The binder covers a face of bacterial single-stranded DNA-binding protein (from Pseudomonadota) formed by β-strands and adjoining loops, where charged side chains lie among exposed aromatic and polar ones.

Target sequence: MGLNKFLFTGNLTRDAEIASTTGDRARALIRLAVNDVWTDEQGQRHERANFFNITVWGSDAENAAKYLGKGSLIFVEGRLASTEWEKDGEKRYGTDLVATQIQYVDTKKPGSDNA

Starting antibody Fv: VH: QVQLVQSGAEVKKPGSSVKVSCKASGGSFRNSAFGWVRQAPGQGLEWVGSVIVRSGETNYARKFQGRVTITADKSSNIAYMELTSLRFEDTAVYYCARSKLEEVYGPIYDPGNYFDVWGQGTTVTVSS VL: QSALTQPPSASGSPGQSVTISCTGTYNDIWRYAFVSWYQQHAGKVPKLMIFEVNKRPSGVPDRFSGSKSGNTASLTVSGLQAEDEADYYCSSEDDGPYTWVFGGGTKLTVL

Predicted complex (target, then binder):
Amino acid sequence: MGLNKFLFTGNLTRDAEIASTTGDRARALIRLAVNDVWTDEQGQRHERANFFNITVWGSDAENAAKYLGKGSLIFVEGRLASTEWEKDGEKRYGTDLVATQIQYVDTKKPGSDNA
Amino acid sequence: QVQLVQSGAEVKKPGSSVKVSCKASGGSFRNSAFGWVRQAPGQGLEWVGSVIVRSGETNYARKFQGRVTITADKSSNIAYMELTSLRFEDTAVYYCARSKLEEVYGPIYDPGNYFDVWGQGTTVTVSS
Amino acid sequence: QSALTQPPSASGSPGQSVTISCTGTYNDIWRYAFVSWYQQHAGKVPKLMIFEVNKRPSGVPDRFSGSKSGNTASLTVSGLQAEDEADYYCSSEDDGPYTWVFGGGTKLTVL
């Protein structure tokens, strides 16, 4: 039995969105910016955002789509799941990030960016 | 209003290289990502690769990895795509396209997953 | 084969509505959540019509709308006009964040 966990604090770069209902379970996507900060050897401060796609299931997906718009700040914990698919006759491998718990730290209303 | 003006048509031989330029004006070059999308005669759109100007980060379609280099020159506001080892099937119109960086939080910007401004296209013909 | 499948053609009469589908070849929904749509008239450059599934850029008529259900996104053109005759392409992420793929395109004919 292994440890499988991720922990992020970050901001949504898009409104959370219900993408499908597979069987009777809702599924949503969160794209999260997680900021790294470091100081180089010359004392200069640097920042770099890392962007992650996080899958959310069930009532958490429905709630995320309802309350989490672009710019919302969350804390999320979850697990990594390996994935495999085929494209152009080649097997492809990836890693899905699956949320198990989301804390809504500072929410922004979805749908505010219709221009 | 952002405008993208590309370099002129090129006729190249198989095995050679081409470098297409894309001059951006009327907006913030630094707050942009530039994608390159090609269209062979009678065919659909095909993404080649992109560069995020602020970070210099590039992503290339697997089909082109090893043959393409995409860069952005902040001092001149020009994005470039260089494609090497040209083949007949590389004959296409090559578009540059801009994705606006969206402010997310403080100094963090995320390019959109869409191209809102397109250059006029550069025809590259590969023939013997 | 493309990661995004579109019908090669669609048609409608003036004033009618037509819907163009864009279906992902995988069931991983997060790879297709941010679908965009482009219109390309013959001999012209592509133009963004829809971004982030259902949002319209400024200047795009509201008779163009987007939606998504499961791994299928749809572009609906209502109140068809002759100038809507064009090729339409969907686009989404492919191999991961900040990669792109286009559907094969749909030629819309206004009868």
């Amino acid at each position: 039995m292994g440890l499988n966990k991720f922990l992020f604090t970050g901001n949504l770069t898009r409104d959370a969105e219900i993408a499908s209902t597979t069987g009777d379970r809702a599924r949503a996507l969160i794209r999260l910016a997680v900021n790294d900060v470091w100081t180089d050897e010359q004392g200069q401060r640097h920042e770099r955002a890392n962007f992650f796609n996080i899958t959310v299931w069930g009532s958490d997906a429905e709630n995320a789509a309802k309350y989490l718009g672009k710019g919302s700040l969350i804390f999320v914990e979850g697990r990594l799941a390996s994935t495999e698919w085929e494209k152009d006759g080649e097997k492809r491998y990836g890693t899905d990030l699956v949320a198990t718990q989301i804390q809504y730290v500072d929410t922004k209303k979805p749908g505010s960016d219709n221009a | 209003q952002v405008q993208l003006v590309q370099s002129g048509a090129e006729v190249k031989k198989p095995g050679s290289s081409v470098k297409v330029s894309c001059k951006a004006s009327g907006g913030s070059f630094r707050n942009s990502a530039f994608g390159w999308v090609r269209q062979a005669p009678g065919q659909g759109l095909e993404w080649v690769g992109s560069v995020i100007v602020r970070s210099g980060e590039t992503n290339y379609a697997r089909k082109f990895q090893g043959r393409v280099t995409i860069t952005a020159d902040k001092s001149s506001n020009i994005a470039y795509m260089e494609l090497t080892s040209l083949r007949f099937e590389d004959t296409a119109v090559y578009y540059c396209a801009r994705s606006k960086l969206e402010e997310v939080y403080g100094p963090i910007y995320d390019p959109g997953n869409y191209f809102d401004v397109w250059g006029q296209g550069t025809t590259v013909t590969v023939s013997s | 084969q493309s990661a995004l499948t579109q019908p090669p053609s669609a048609s409608g009469s003036p004033g009618q509505s037509v819907t163009i589908s864009c279906t992902g070849t995988y069931n991983d929904i997060w790879r297709y959540a941010f679908v965009s749509w482009y219109q390309q008239h013959a001999g012209k450059v592509p133009k963004l019509m829809i971004f982030e599934v259902n949002k319209r850029p400024s200047g795009v008529p509201d008779r163009f709308s987007g939606s998504k259900s499961g791994n299928t996104a749809s572009l609906t053109v209502s109140g068809l006009q002759a100038e809507d005759e064009a090729d339409y392409y969907c686009s989404s992420e492919d191999d991961g964040p900040y990669t792109w793929v286009f559907g094969g395109g749909t030629k819309l004919t206004v009868l």

Numbering is sequential along each chain. Binder residues are labeled VH or VL, and all others belong to the target. The structures and binding effects are computed rather than measured, and may be mistaken.

## Trial 1: VL Pro57

We would call VL proline 57 to serine neutral for predicted binding. Neither residue makes a lasting target contact from this CDR-L2 position, and the starting design remains the baseline.

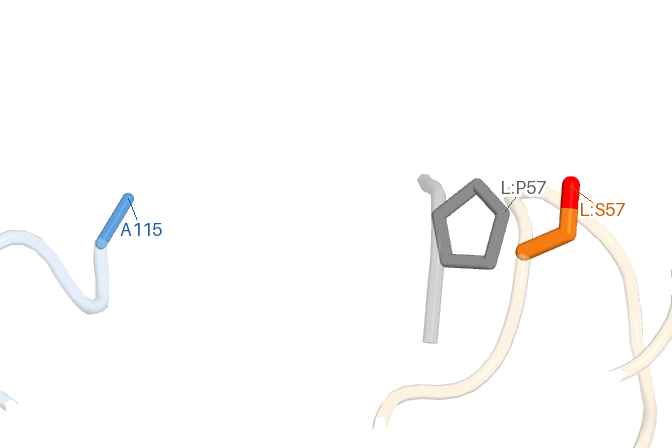
VL proline 57 to serine with target Ala115, showing the old side chain in gray, the new in orange and the target in blue. These views use one predicted model apiece and draw its polar contacts as dashes; only those that persist from model to model count as bonds in the text.

## Trial 2: VH Asp110

With VH aspartate 110 to arginine, predicted affinity goes down. The CDR-H3 aspartate hydrogen-bonds to Thr13, rests against Thr13 and Phe51, and forms a salt bridge with Arg14. The variant cannot be placed reliably, but repulsion from Arg14 is a plausible cause. The aspartate stays.

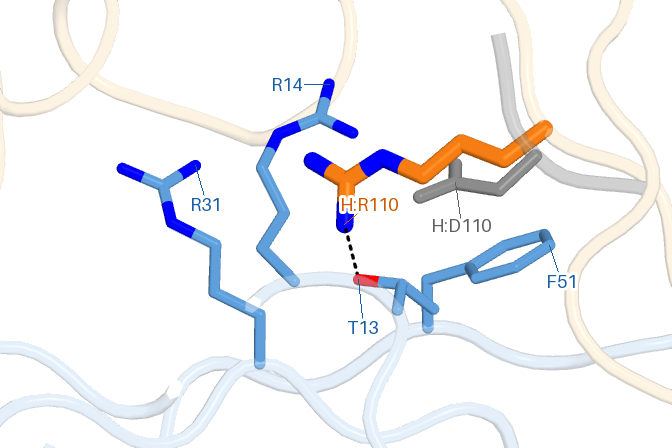
VH aspartate 110 to arginine, with target Thr13, Arg14, Arg31 and Phe51.

## Trial 3: VL Arg31 and Pro57

One would expect VL arginine 31 to methionine with VL proline 57 to methionine to bind about as tightly as the baseline. VL position 31, in CDR-L1, gives up its packing against Trp85 at little apparent cost, while VL position 57 remains unengaged. Neither mutation is kept.

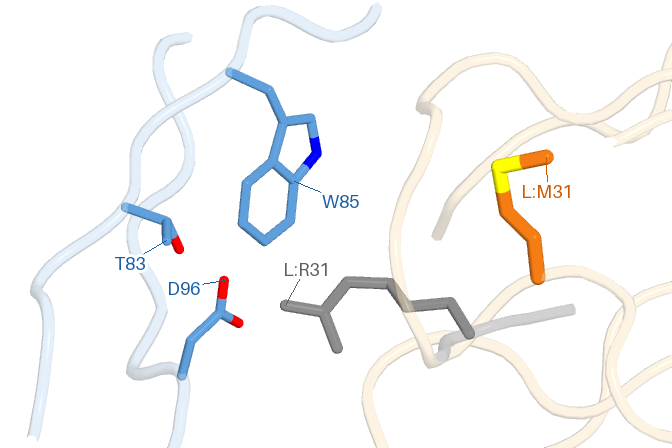
VL arginine 31 to methionine, with target Thr83, Trp85 and Asp96.

## Trial 4: VL Glu52

We would call VL glutamate 52 to arginine a gain for predicted binding. This CDR-L2 residue still lies against Arg14, but a salt bridge becomes a pairing of like charges, so local chemistry does not explain the result.

The benefit may arise in CDR-L1, where VL Thr25 now meets Trp85 and Lys87, and VL Tyr26 hydrogen-bonds to Asp96. Meanwhile, VH Arg62 loses its packing against target Arg92, and VL Glu93 its salt bridge with target Arg31. The variant becomes the baseline.

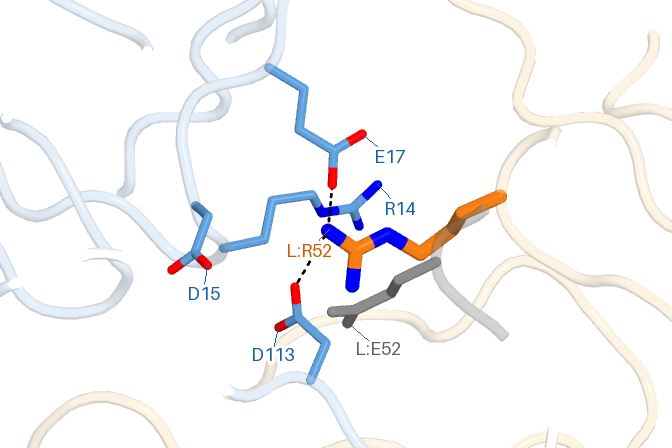
VL glutamate 52 to arginine, with target Arg14, Asp15, Glu17 and Asp113.

## Trial 5: VL Phe34

With VL phenylalanine 34 to threonine, predicted affinity goes up. The CDR-L1 ring only grazes Arg14, and threonine has no persistent contact. A smaller side chain may ease crowding there, although no new interaction accounts for the gain. The mutation is carried forward.

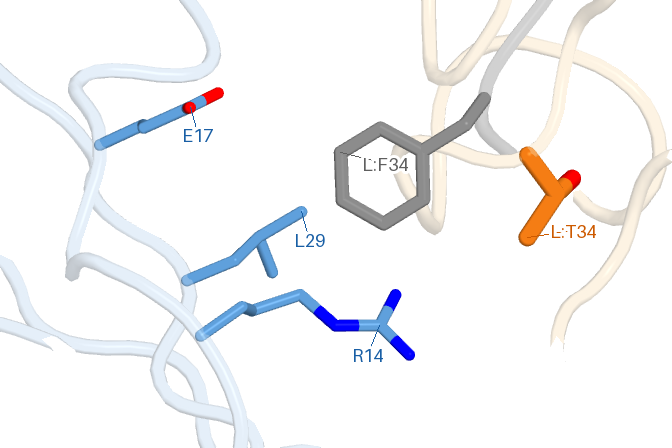
VL phenylalanine 34 to threonine, with target Arg14, Glu17 and Leu29.

## Trial 6: VL Arg56

The VL arginine 56 to leucine variant is expected to bind much as the baseline does. CDR-L2 loses only a marginal contact with the target's terminal Ala115. The baseline is unchanged.

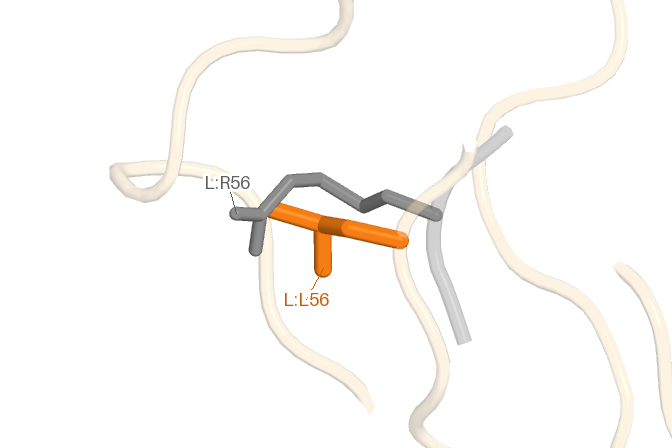
VL arginine 56 to leucine, with no target residue near enough to draw.

## Trial 7: VH Tyr109 and VL Tyr32

We would call VH tyrosine 109 to aspartate with VL tyrosine 32 to asparagine a large loss for predicted binding. In the baseline, the first ring brushes Phe51 from CDR-H3 and the second sits against Asn53 from CDR-L1. The variant has no dependable binding geometry, and the loss cannot be assigned to either mutation. Both are discarded.

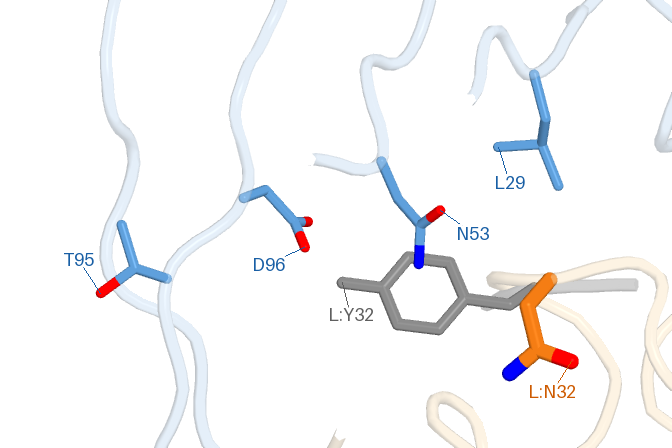
VL tyrosine 32 to asparagine, with target Leu29, Asn53, Thr95 and Asp96.

## Trial 8: VL Phe51 and Asp95

With VL phenylalanine 51 to tyrosine and VL aspartate 95 to glutamine, predicted affinity falls steeply. The framework phenylalanine contacts Ala115, and the CDR-L3 aspartate forms a salt bridge with Arg92. Removing that charge may be costly, but the variant's placement is uncertain and the added hydroxyl could also contribute. Neither is retained.

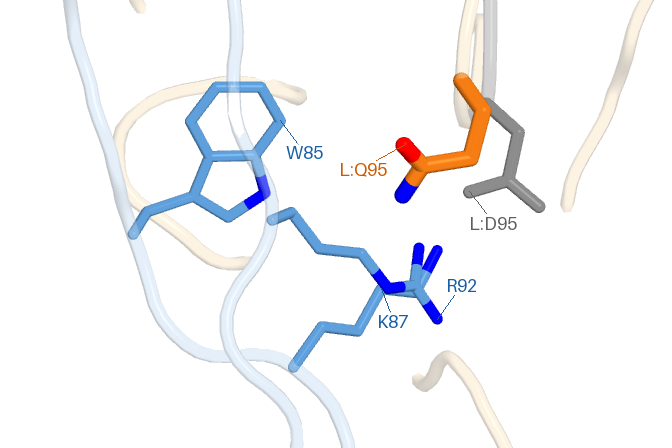
VL aspartate 95 to glutamine, overlaid on the baseline pose, with target Trp85, Lys87 and Arg92.

## Trial 9: VH Pro111

One would expect the VH proline 111 to aspartate variant to bind far more weakly than the baseline. This CDR-H3 position trades packing against Phe51 for a salt bridge with Arg14, and the binder shifts. VH Glu102 approaches the like-charged Asp113, VH Glu103 loses its backbone hydrogen bond to Lys70, and VL Thr25 and VL Tyr26 leave Trp85 and Thr83, respectively. These changes appear to outweigh the new bridge in this setting, and the baseline stands.

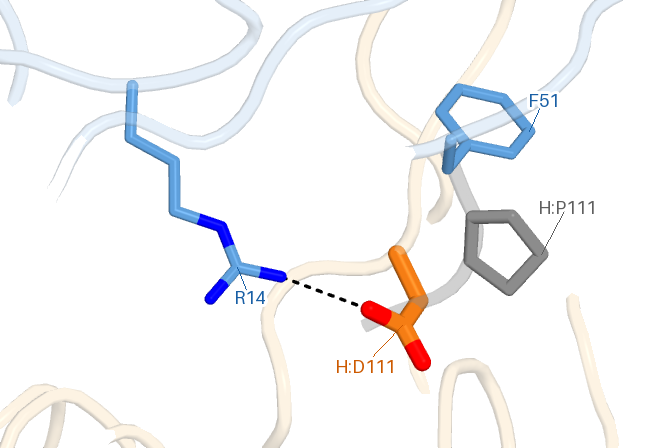
VH proline 111 to aspartate, with target Arg14 and Phe51.

## Trial 10: VH Pro107 and VL Trp30

We would call VH proline 107 to aspartate with VL tryptophan 30 to tyrosine an improvement in predicted binding. CDR-H3 loses a faint contact with Glu47. In CDR-L1, tyrosine preserves both the backbone hydrogen bond to Arg27 and the packing against it. These contacts neither explain the gain nor identify its source. Both mutations enter the baseline.

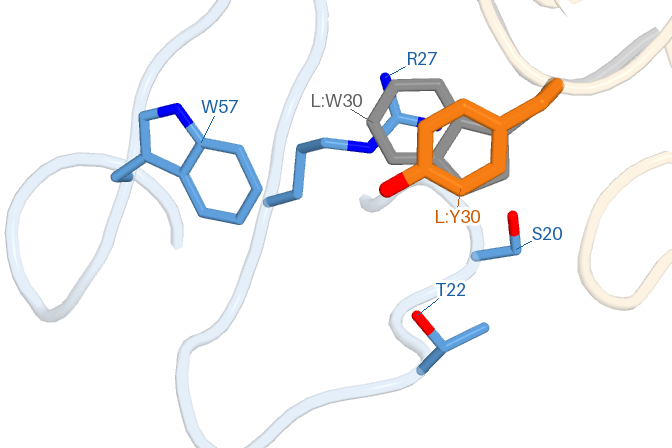
VL tryptophan 30 to tyrosine, with target Ser20, Thr22, Arg27 and Trp57.

## Trial 11: VH Glu102 and VL Arg31

With VH glutamate 102 to methionine and VL arginine 31 to isoleucine, predicted affinity drops sharply. The CDR-H3 glutamate pairs with Lys70. VL Arg31 by now forms a salt bridge with Asp96, a hydrogen bond to the Thr95 backbone, and another from its own backbone to Arg27. Hydrophobic replacements can supply neither salt bridge, which may explain why no reliable pose emerges, although their separate effects are unknown. Both are dropped.

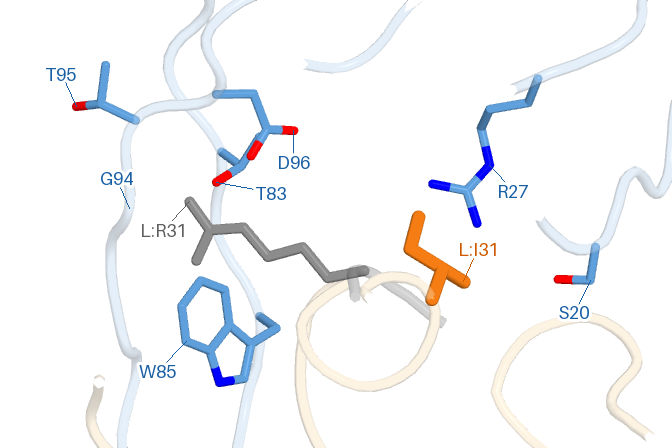
VL arginine 31 to isoleucine, overlaid on the baseline pose, with target residues including Arg27, Thr95 and Asp96.

## Trial 12: VL Tyr32

The VL tyrosine 32 to histidine variant is expected to bind much more weakly than the baseline. Packing against Asn53 gives way to glancing contacts with Leu29 and Asn53. VL Lys68 gains contact with Ala19, but VL Asp28 loses its salt bridge with Lys87 and VL Arg31 its backbone hydrogen bond to Arg27. The penalty may stem from this wider disturbance of CDR-L1. The tyrosine stays.

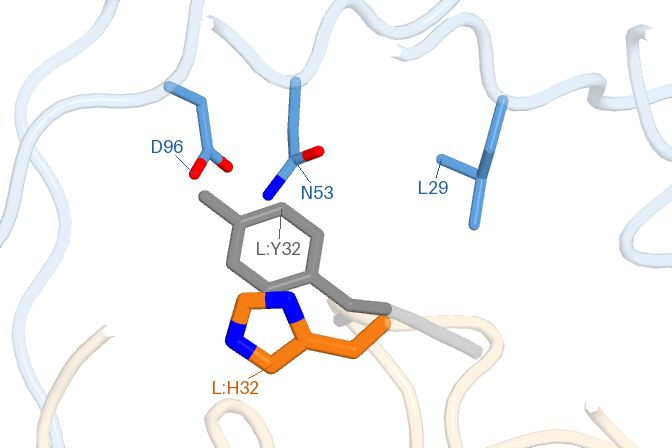
VL tyrosine 32 to histidine, with target Leu29, Asn53 and Asp96.

## Trial 13: VL Arg31 and Tyr32

We would call VL arginine 31 to serine with VL tyrosine 32 to phenylalanine a major setback for predicted binding. Serine lacks the reach and charge with which arginine engages Thr95 and Asp96, while phenylalanine removes the hydroxyl from the ring beside Asn53. The lost salt bridge is a plausible cause, but neither mutation is isolated and the modelled arrangement is uncertain. Neither is kept.

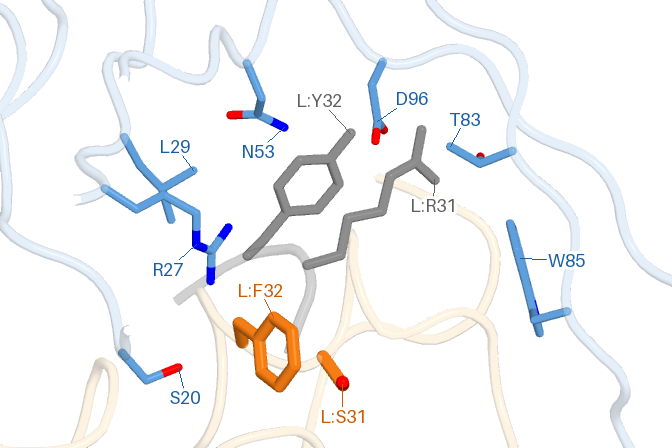
VL arginine 31 to serine and VL tyrosine 32 to phenylalanine, overlaid on the baseline pose, with target residues including Arg27, Asn53 and Asp96.

## Trial 14: VH Ser99 and Pro111

With VH serine 99 to isoleucine and VH proline 111 to aspartate, predicted affinity rises. VH position 99 has no stable target contact before or after. Where the proline only skims Arg14, the aspartate makes a backbone hydrogen bond to it. New hydrogen bonds also join VH Asn113 to Arg14 and VL Ser2 to Asp88.

The same aspartate fares poorly in trial 9, so the isoleucine or the mutations from trial 10 may help CDR-H3 accommodate it. The pair joins the baseline.

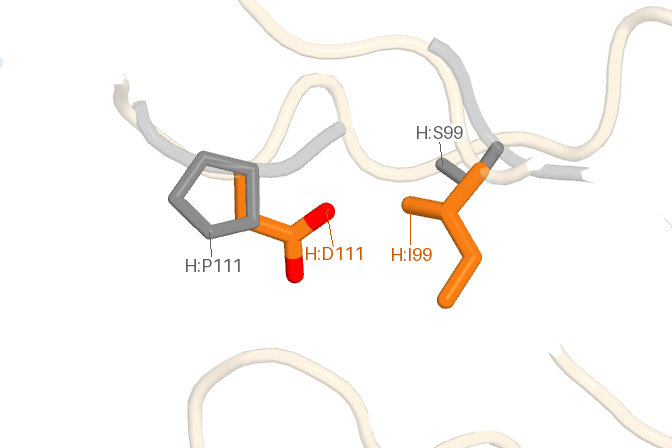
VH serine 99 to isoleucine and VH proline 111 to aspartate, with no target residue drawn.

## Trial 15: VL Tyr30 and Tyr32

One would expect VL tyrosine 30 to serine with VL tyrosine 32 to lysine to leave binding about level with the baseline. Serine keeps the backbone hydrogen bond to Arg27 but loses the side-chain bond and packing, and lysine only brushes Leu29 and Asn53. VL Tyr26 gains packing against Asp96, while VL Lys55 loses its salt bridge with Glu17. Both rings seem dispensable here, but the variant is not adopted.

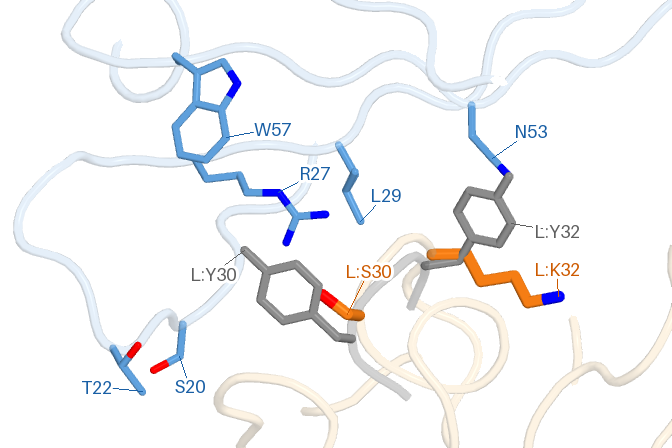
VL tyrosine 30 to serine and VL tyrosine 32 to lysine, with target residues including Arg27, Leu29 and Asn53.

## Trial 16: VL Tyr32

We would call VL tyrosine 32 to threonine neutral for predicted binding. Packing against Asn53 dwindles to light contact with Leu29 and Asn53, as it does with histidine. That local change therefore seems insufficient to explain trial 12, although the baselines differ. The tyrosine is retained.

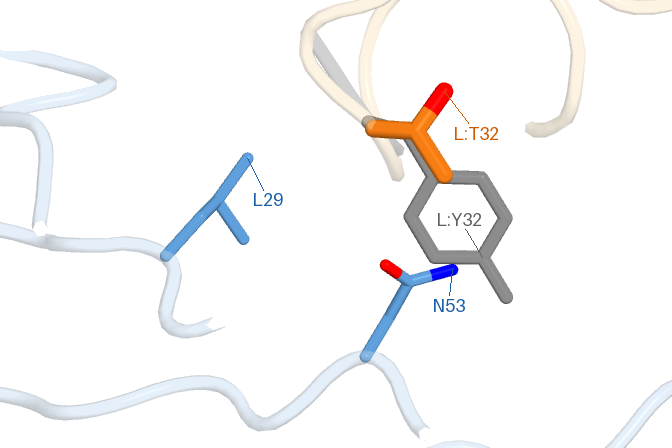
VL tyrosine 32 to threonine, with target Leu29 and Asn53.

## Resulting design and target preferences

The best design comes from trial 14 and is predicted to bind far better than the start. It carries VH Ile99, VH Asp107, VH Asp111, VL Tyr30, VL Thr34 and VL Arg52.

Final sequence: VH: QVQLVQSGAEVKKPGSSVKVSCKASGGSFRNSAFGWVRQAPGQGLEWVGSVIVRSGETNYARKFQGRVTITADKSSNIAYMELTSLRFEDTAVYYCARIKLEEVYGDIYDDGNYFDVWGQGTTVTVSS VL: QSALTQPPSASGSPGQSVTISCTGTYNDIYRYATVSWYQQHAGKVPKLMIFRVNKRPSGVPDRFSGSKSGNTASLTVSGLQAEDEADYYCSSEDDGPYTWVFGGGTKLTVL

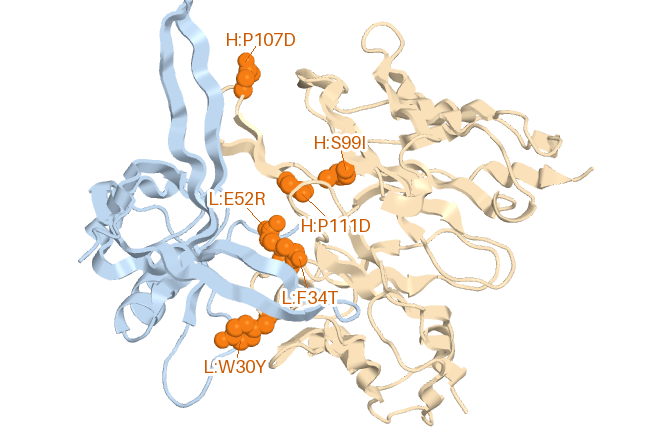
The final complex, with the target pale blue, the binder pale orange and side chains that differ from the start as orange spheres.

The predictions favor an acidic CDR-H3 facing the target's basic residues. VH Asp110 engages Thr13, Arg14 and target Arg31, and VH Glu102 pairs with Lys70. Hydrophobic VH Val104 and VH Ile108, both untested, cover Ala33, Ala49 and Phe51. On the light chain, the predictions favor a long, positive side chain at VL position 31 reaching Asp96, a backbone hydrogen bond from VL position 30 to Arg27, and the smaller threonine at VL position 34. They also prefer arginine to glutamate at VL position 52, despite nearby Arg14.

The predictions argue against reversing the charge of VH Asp110 and, on evidence from paired mutations only, against neutralizing VH Glu102, VL Arg31 or VL Asp95. Tyrosine is the safest choice at VL position 32, where histidine is costly but threonine is tolerated in the final background. Aspartate at VH position 111 is favored only alongside the other retained mutations.